Mutating a nanobody against a Sphingomonas DUF2147 protein

The target was a DUF2147 domain-containing protein from Sphingomonas, or possibly one domain of it. Its sequence: MIDVILTLLAAAQAAAPVAAPTTIEGQWHNLTNSVEVRIGPCGKALCGWATRASPEAEAAAKNGGTSELVGTMLLRDMTPAGKNRWTGTLFVPDRDITVWASVALADPGTITMRGCLVPNFICKSQTWKRR

The binder was a 124-residue nanobody, numbered sequentially here and not by an antibody scheme. Its starting sequence: QVQLQESGGGLVQAGGSLRLSCATSTHIFDLDWMAWFRQAPGKEREFVAVLRPSTGATDYANSVKNRFTISRDNAKNTVYLQMNSLKPEDTAVYYCAAEVDDGSSAFLFSSINWGQGTQVTVSS

This is the structural model for those sequences.
């Protein structure tokens, strides 16, 4: 008497990856290589955290009231604002201010980070490179 | 470092006028911009007026437009804020700010200098 139990294996289909804004996610450094930022998900938006800083950048942040620059959220609530563009806010730790910010992906390894203290009057940009 | 010193604050009745002064330790035309900000108790510091020395361009917050005028005296290295038709909601500490952008790239706006502030109180 041979009892053959046929076990049906249901293959669990992996859910398709949710498409995230993948074009600015990753590690980025400023041109002087004094600060690195990780851009990644924060809820339904993207945020950026300092992951490395030079001694000079740490000292500047401390003088502005940010005692631990590494781990600090610098880019906040970045949401898509057109092709290859995200907008949100930027925390400036050495001056303890938050400004309107935009990030534009110029090419796969390059972003332009723009901040405005006074709209249409006092704006600055920096280029950051993918690590 | 650019040093900034505000003066001219005080107590004034609603509808009155005050003129604030901001003296700088450097020549005004060496500055990229000079501005006035204000901070009321329990509120964030807010933009009031700005002047670009190189072009003479100015801009104002909507709440003060047509009541306040930013101006300068290059010989005295001084920027002014003429405040007319003052309202109780104009009560705040007024700060002068300026920047010389030296090409530093650590953080945006690292070159901003702030004065110590001058109190303006508008009584109703």
């Amino acid at each position: 008497m041979i009892d053959v139990i046929l076990t049906l294996l249901a293959a669990a289909q992996a859910a398709a990856p949710v498409a995230a804004p993948t074009t600015i996610e990753g590690q980025w450094h400023n041109l002087t290589n004094s600060v690195e930022v990780r851009i990644g998900p924060c809820g339904k938006a993207l945020c950026g955290w300092a992951t490395r800083a030079s001694p000079e950048a740490e000292a500047a942040a401390k003088n502005g009231g940010t005692s631990e620059l590494v781990g600090t959220m610098l880019l906040r609530d970045m949401t898509p604002a057109g092709k290859n563009r995200w907008t949100g806010t930027l925390f400036v730790p050495d001056r303890d201010i938050t400004v309107w910010a935009s990030v534009a992906l110029a090419d796969p390894g390059t972003i332009t980070m723009r901040g405005c203290l006074v709209p249409n009057f006092i704006c600055k940009s920096q280029t950051w490179k993918r690590r | 470092q650019v040093q900034l010193q505000e003066s001219g604050g005080g107590l004034v009745q609603a509808g009155g006028s005050l003129r604030l002064s901001c003296a700088t330790s450097t020549h005004i035309f060496d500055l990229d911009w000079m501005a006035w900000f204000r901070q009321a108790p329990g509120k964030e510091r807010e933009f009031v007026a700005v002047l670009r020395p190189s072009t003479g361009a100015t801009d104002y917050a909507n709440s003060v437009k047509n009541r306040f005028t930013i101006s300068r005296d290059n010989a005295k290295n001084t920027v002014y804020l003429q405040m007319n038709s003052l309202k109780p909601e104009d009560t705040a500490v007024y700060y002068c700010a300026a920047e010389v952008d030296d090409g530093s790239s650590a953080f945006l706006f690292s070159s901003i200098n702030w004065g110590q502030g001058t109190q303006v109180t508008v009584s109703s």

The site on the target combined strand residues, including V35, L90, V99, K124 and Q126, with two loop regions. One was largely polar, around D94 and R95, and the other hydrophobic, formed by L117, V118, F121 and I122. Every structure and outcome below came from computational prediction, and none from an assay. Each trial made one mutation in the working design, meaning the best one so far, and was compared with it.

The first trial grafted W33F onto the starting design, which improved its predicted grip on the target. This CDR1 position lay against target L117 and I122 with either ring. Elsewhere, binder D32 gained a salt bridge to target K124, framework F37 moved from target L117 to I97, and F47 picked up L117, while binder R52 lost its hydrogen bond to the backbone of target F121. The smaller ring may have kept the hydrophobic contact while letting its neighbors settle better. W33F was carried forward.

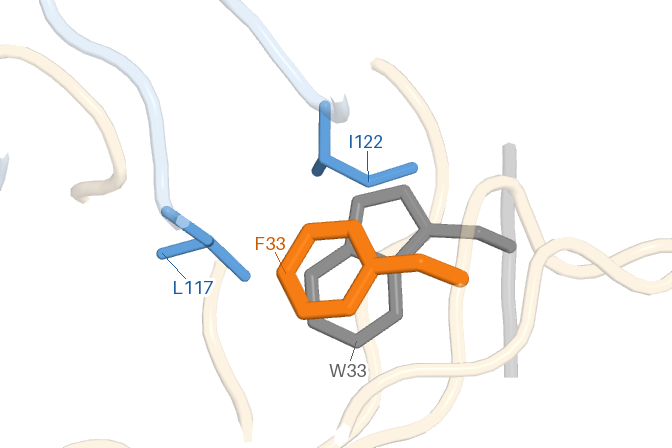
W33F beside target L117 and I122, with the old side chain in gray, the new one in orange and target residues in blue. These views use one predicted model apiece and draw its polar contacts as dashes; some don't hold up in repeat predictions, and the text doesn't count them.

Relative to the working design, S110T greatly weakened the predicted association. In CDR3, serine hydrogen-bonded to target D94 and, through its backbone, to target R95. Threonine kept both bonds, so the contacts did not explain the drop. One possibility is that there was little room for an extra methyl group so close to the backbone.

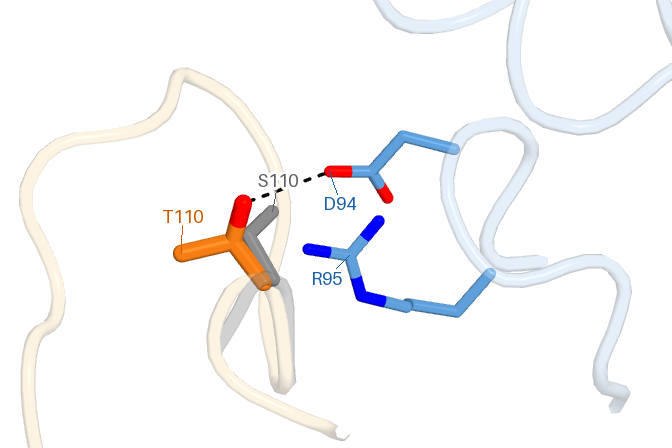
S110T with target D94 and R95.

Next came A57I, and the computed verdict was neutral. Alanine at this CDR2 position already rested on target F121, and isoleucine did the same without finding another partner. The additional hydrophobic bulk apparently bought nothing, and alanine stayed.

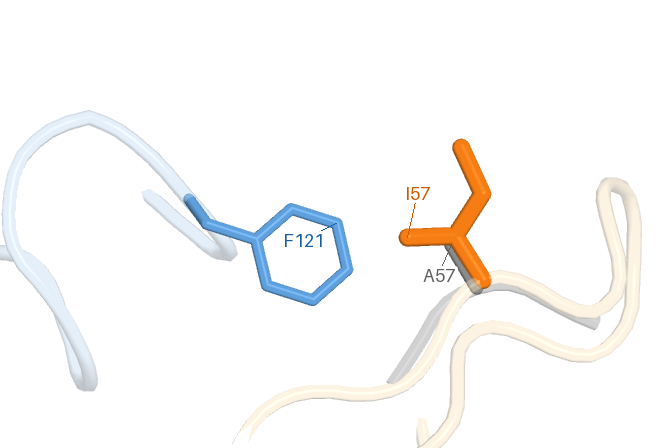
A57I with target F121.

For predicted binding, L108P was beneficial. The CDR3 leucine had lain across target L90, K124, S125 and Q126, and proline kept all of these except S125. Its neighbors shifted too: binder A106 gained a backbone hydrogen bond to target N30, and binder F107 traded target A57 and L69 for L74. Proline restricts the backbone, so it may have held the loop in a shape suited to these strands. L108P joined W33F in the working design.

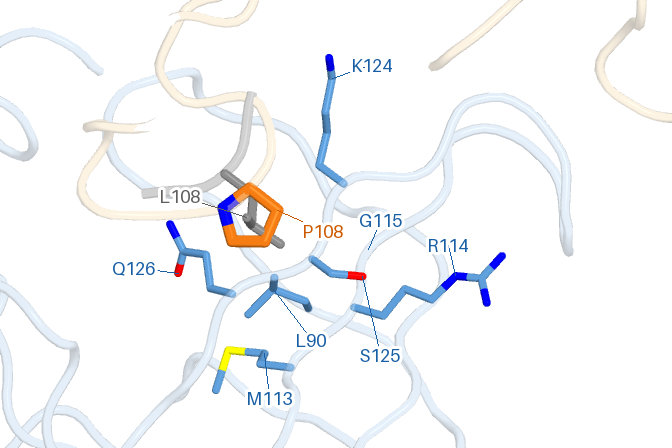
L108P among target residues including L90, K124, S125 and Q126.

With S111Y installed, the nanobody was predicted to be an inferior binder. The CDR3 serine only grazed target R95, and the much larger tyrosine did no more. Framework R45 gained contact with target I97, but F37 lost target L117 and E44 moved away from target D96. The ring seems to have disturbed its surroundings without earning a contact of its own, so it was dropped.

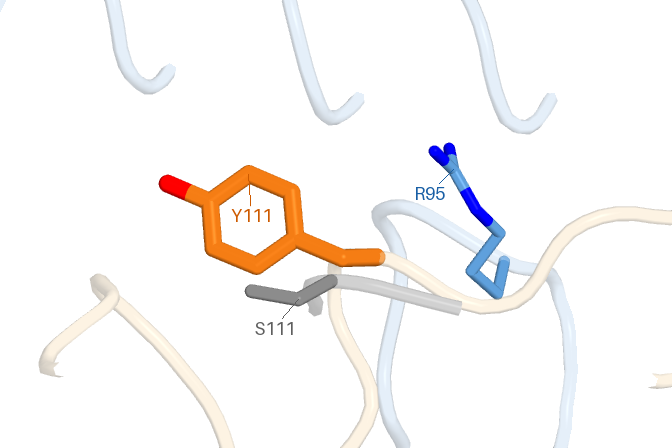
S111Y with target R95.

Modelled binding by the D101H variant trailed that of the working design. The CDR3 aspartate was by then only just in reach of target K124, and histidine made no lasting contact at all. Framework Q39 also lost its hydrogen bond to target D96. A negative charge near a lysine can help without close contact, which may be why a mostly neutral histidine was a poor substitute. Aspartate was retained.

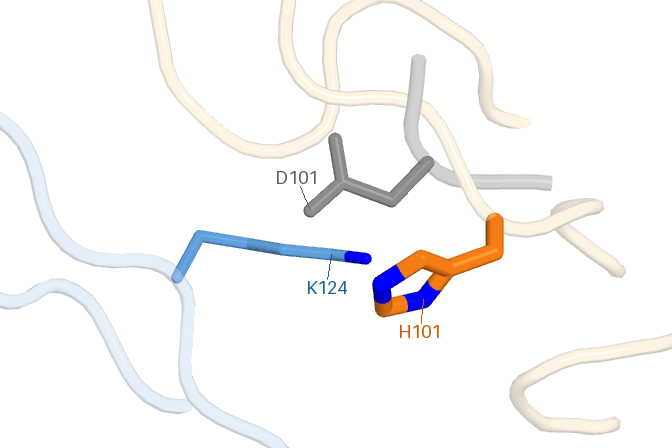
D101H with target K124.

Putting A57Y into the working design loosened its predicted grip. Tyrosine kept alanine's contact with target F121 and reached I122 as well, but binder V50 lost F121 and E44 lost target D96. Taken with the neutral isoleucine, this suggested that the position tolerated moderate bulk, while a large ring competed with a neighbor for the same hydrophobic loop. Alanine stayed again.

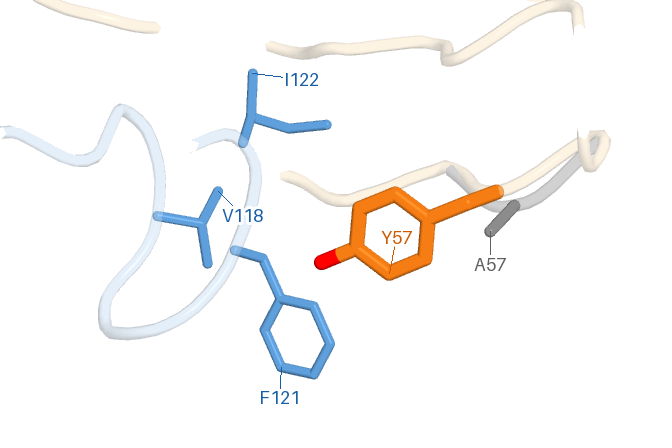
A57Y with target V118, F121 and I122.

Compared with the working design, F107N sharply weakened the computed association. The CDR3 phenylalanine had nestled among target V35, L74, P93 and W128, whereas asparagine left all of them and merely brushed Q126. Framework R45 also lost its backbone hydrogen bond with target D96. A small polar amide is a poor match for a nonpolar patch, and the lost packing was the likely cost. The mutation was discarded.

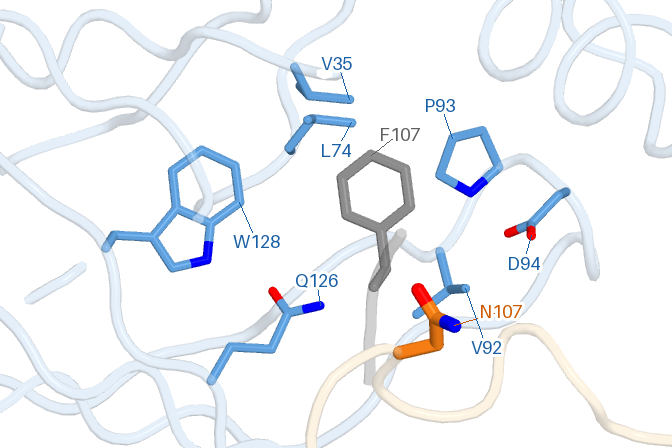
F107N among target residues including V35, L74, P93, Q126 and W128.

For A106T, the computed verdict was a gain. Alanine's backbone had hydrogen-bonded to target N30, and with threonine this CDR3 position bonded to target Q126 instead. Binder V50 also regained contact with target L117. Both bonds came from the backbone, so the side chain's role was unclear, though a small polar group may have suited these fairly polar surroundings. A106T was kept alongside W33F and L108P.

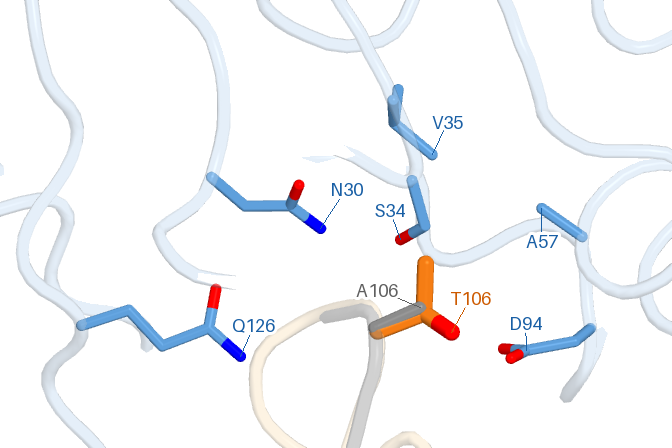
A106T with nearby target residues including N30, S34, D94 and Q126.

In the predictions, M34V was harmful to binding. Neither residue at this CDR1 position held a contact with the target, and the only change seen was binder F37 losing target L117. This position usually points into a nanobody's core, so a shorter, branched side chain may have altered the support beneath the binding face. Methionine remained.

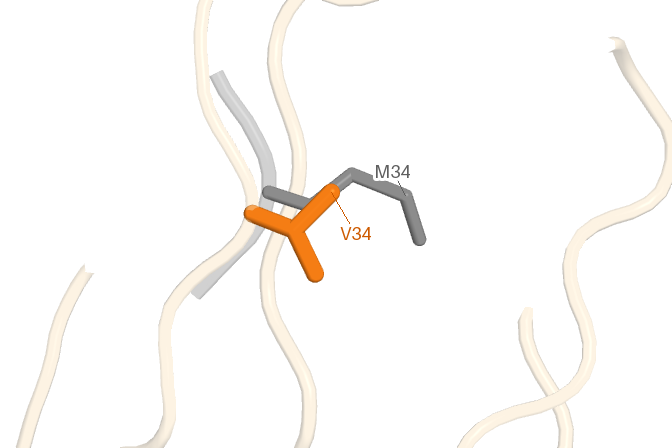
M34V, with no target residue close enough to be drawn.

Carrying I112L, the nanobody was expected to be a far poorer binder. Isoleucine, late in CDR3, both hydrogen-bonded to target R95 through its backbone and pressed against that residue. Leucine kept only the bond. Framework E44 lost target F91 and D96, although binder R52 and P108 each gained a contact. The two side chains are isomers, so shape probably mattered here more than hydrophobicity. Isoleucine was kept.

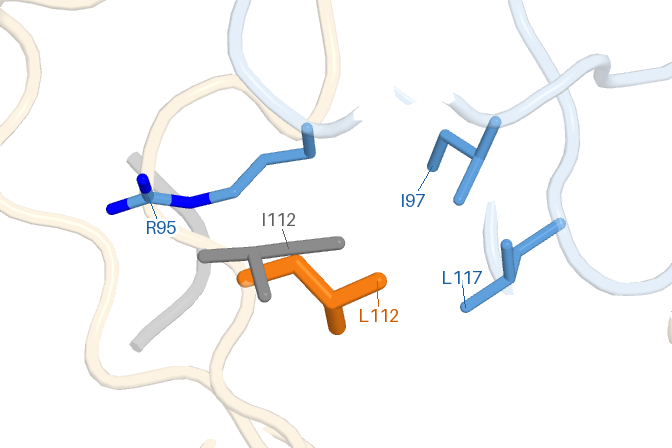
I112L with target R95, I97 and L117.

Predicted binding by the S110W variant fell far behind that of the working design. Tryptophan kept the backbone bond to target R95 but gave up serine's hydrogen bond to D94. It lay instead on target V99, G115, C116, C123 and K124, the surface that binder F109 had covered. F109 spread toward target L90 and R114, and binder D32 lost its salt bridge to K124. The new packing apparently came at the price of rearranging the loop. As threonine had also done badly, the position seemed to want nothing larger than serine, which stayed.

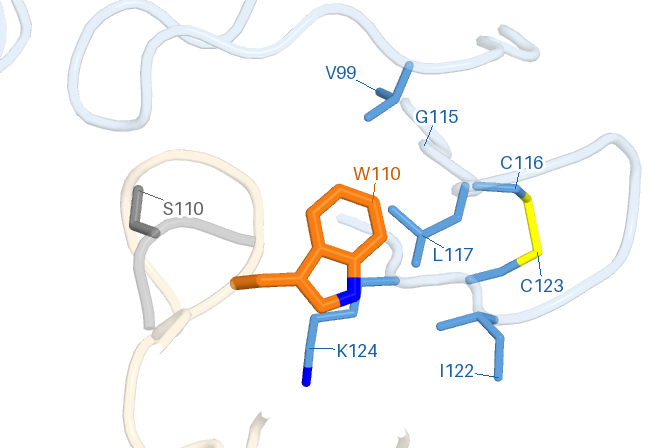
S110W with target residues including V99, G115, C116, C123 and K124, with the old binder laid onto the new pose.

Introducing S105A left the working design's predicted grip essentially unchanged. This CDR3 residue hydrogen-bonded to target Q126 through its backbone, which alanine did just as well. The serine hydroxyl therefore seemed dispensable, but removing it offered no advantage and the mutation was not adopted.

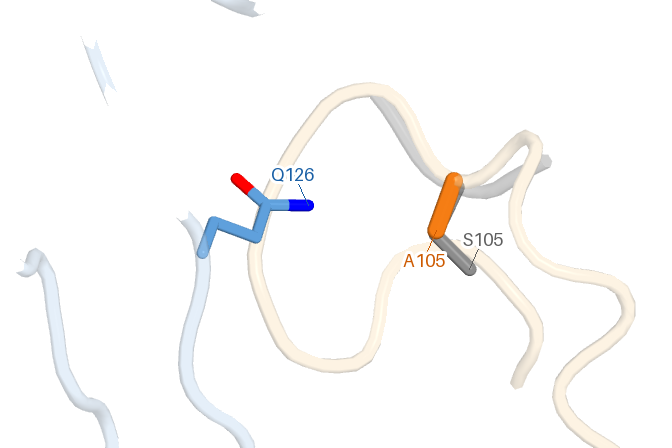
S105A with target Q126.

Against the working design, T58I greatly weakened the modelled association. Threonine and isoleucine at this CDR2 position each made only glancing contact with target F121, so the contacts left the result unexplained. The hydroxyl may have mattered to the nanobody's own local structure, but that is a guess. Threonine stayed.

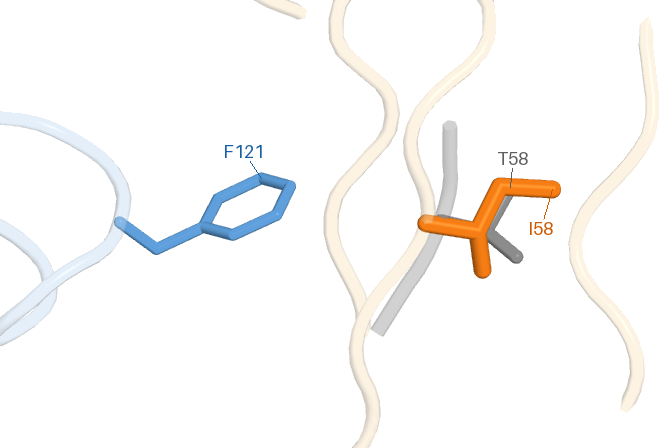
T58I with target F121, with the old binder laid onto the new pose.

The computed verdict on V100E was neutral. The CDR3 valine had no persistent contact with the target, and glutamate came only to the fringe of target K124. The charges were complementary, but no salt bridge formed, perhaps because binder D32 and E99 already paired with that lysine. Valine was left in place.

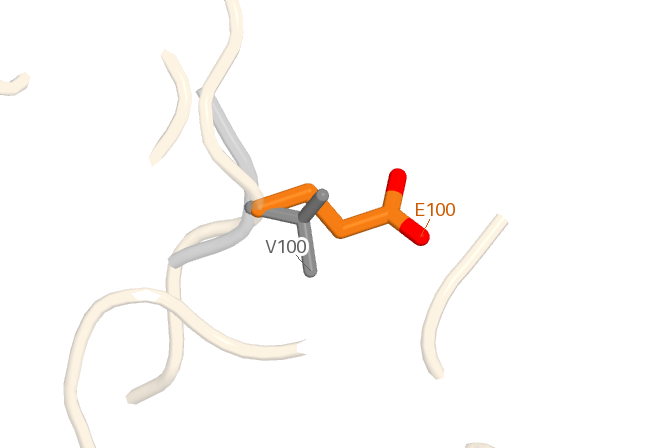
V100E, with no target residue near enough to be shown.

For predicted binding, T106D was of little consequence. Aspartate replaced threonine's backbone bond to target Q126 with one to N30 and added a hydrogen bond to target S34, but it also sat near the like-charged target D94. Attraction and repulsion may have roughly cancelled. The result suggested that the Q126 bond was not essential here and that more than one small polar side chain would serve. Threonine was retained.

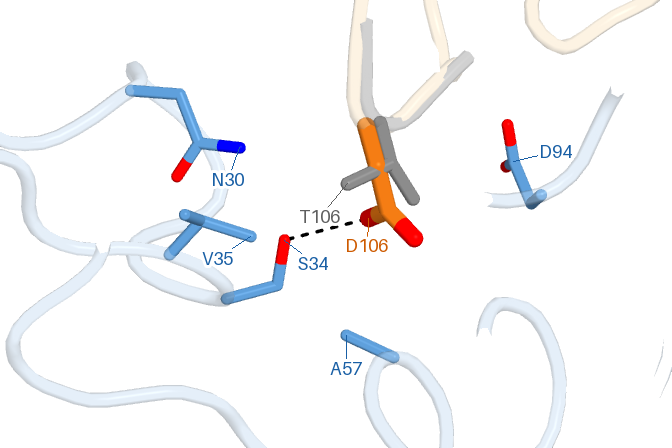
T106D with nearby target residues including N30, S34 and D94.

The best design overall carried W33F, L108P and A106T. It was predicted to bind far better than the starting design, with a confidently modelled interface. Its sequence: QVQLQESGGGLVQAGGSLRLSCATSTHIFDLDFMAWFRQAPGKEREFVAVLRPSTGATDYANSVKNRFTISRDNAKNTVYLQMNSLKPEDTAVYYCAAEVDDGSSTFPFSSINWGQGTQVTVSS

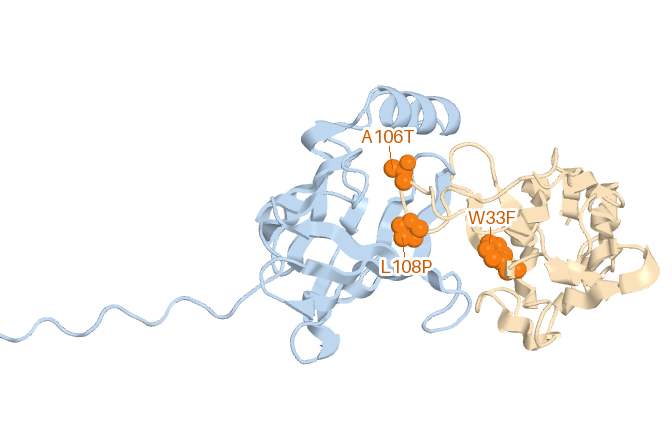
The whole final complex, with the target in pale blue, the binder in pale orange and the side chains that differ from the start as orange spheres.

The predictions favored a binder with a closely fitted CDR3. That meant a large nonpolar ring at 107 for target V35, L74, P93 and W128, proline at 108 over target L90, K124 and Q126, serine at 110 for target D94 and R95, and isoleucine at 112 against R95. A small polar residue suited 106. Binder F109, never mutated, covered the surface around target V99, G115 and C116.

Around that loop, the models favored phenylalanine over tryptophan at 33, working with binder F37, F47 and V50 to cover the target's hydrophobic L117 to I122 loop. They also favored keeping acidic residues near target K124, where binder D32 and E99 formed salt bridges and D101 lay close by, though another acid at 100 added nothing.

The changes the predictions argued against were extra bulk at 110, tyrosine at 57 or 111, a small polar residue at 107 and histidine at 101. They also called for caution with modest-looking swaps, since I112L, T58I and M34V all lowered predicted binding, the last two at positions with little or no contact with the target.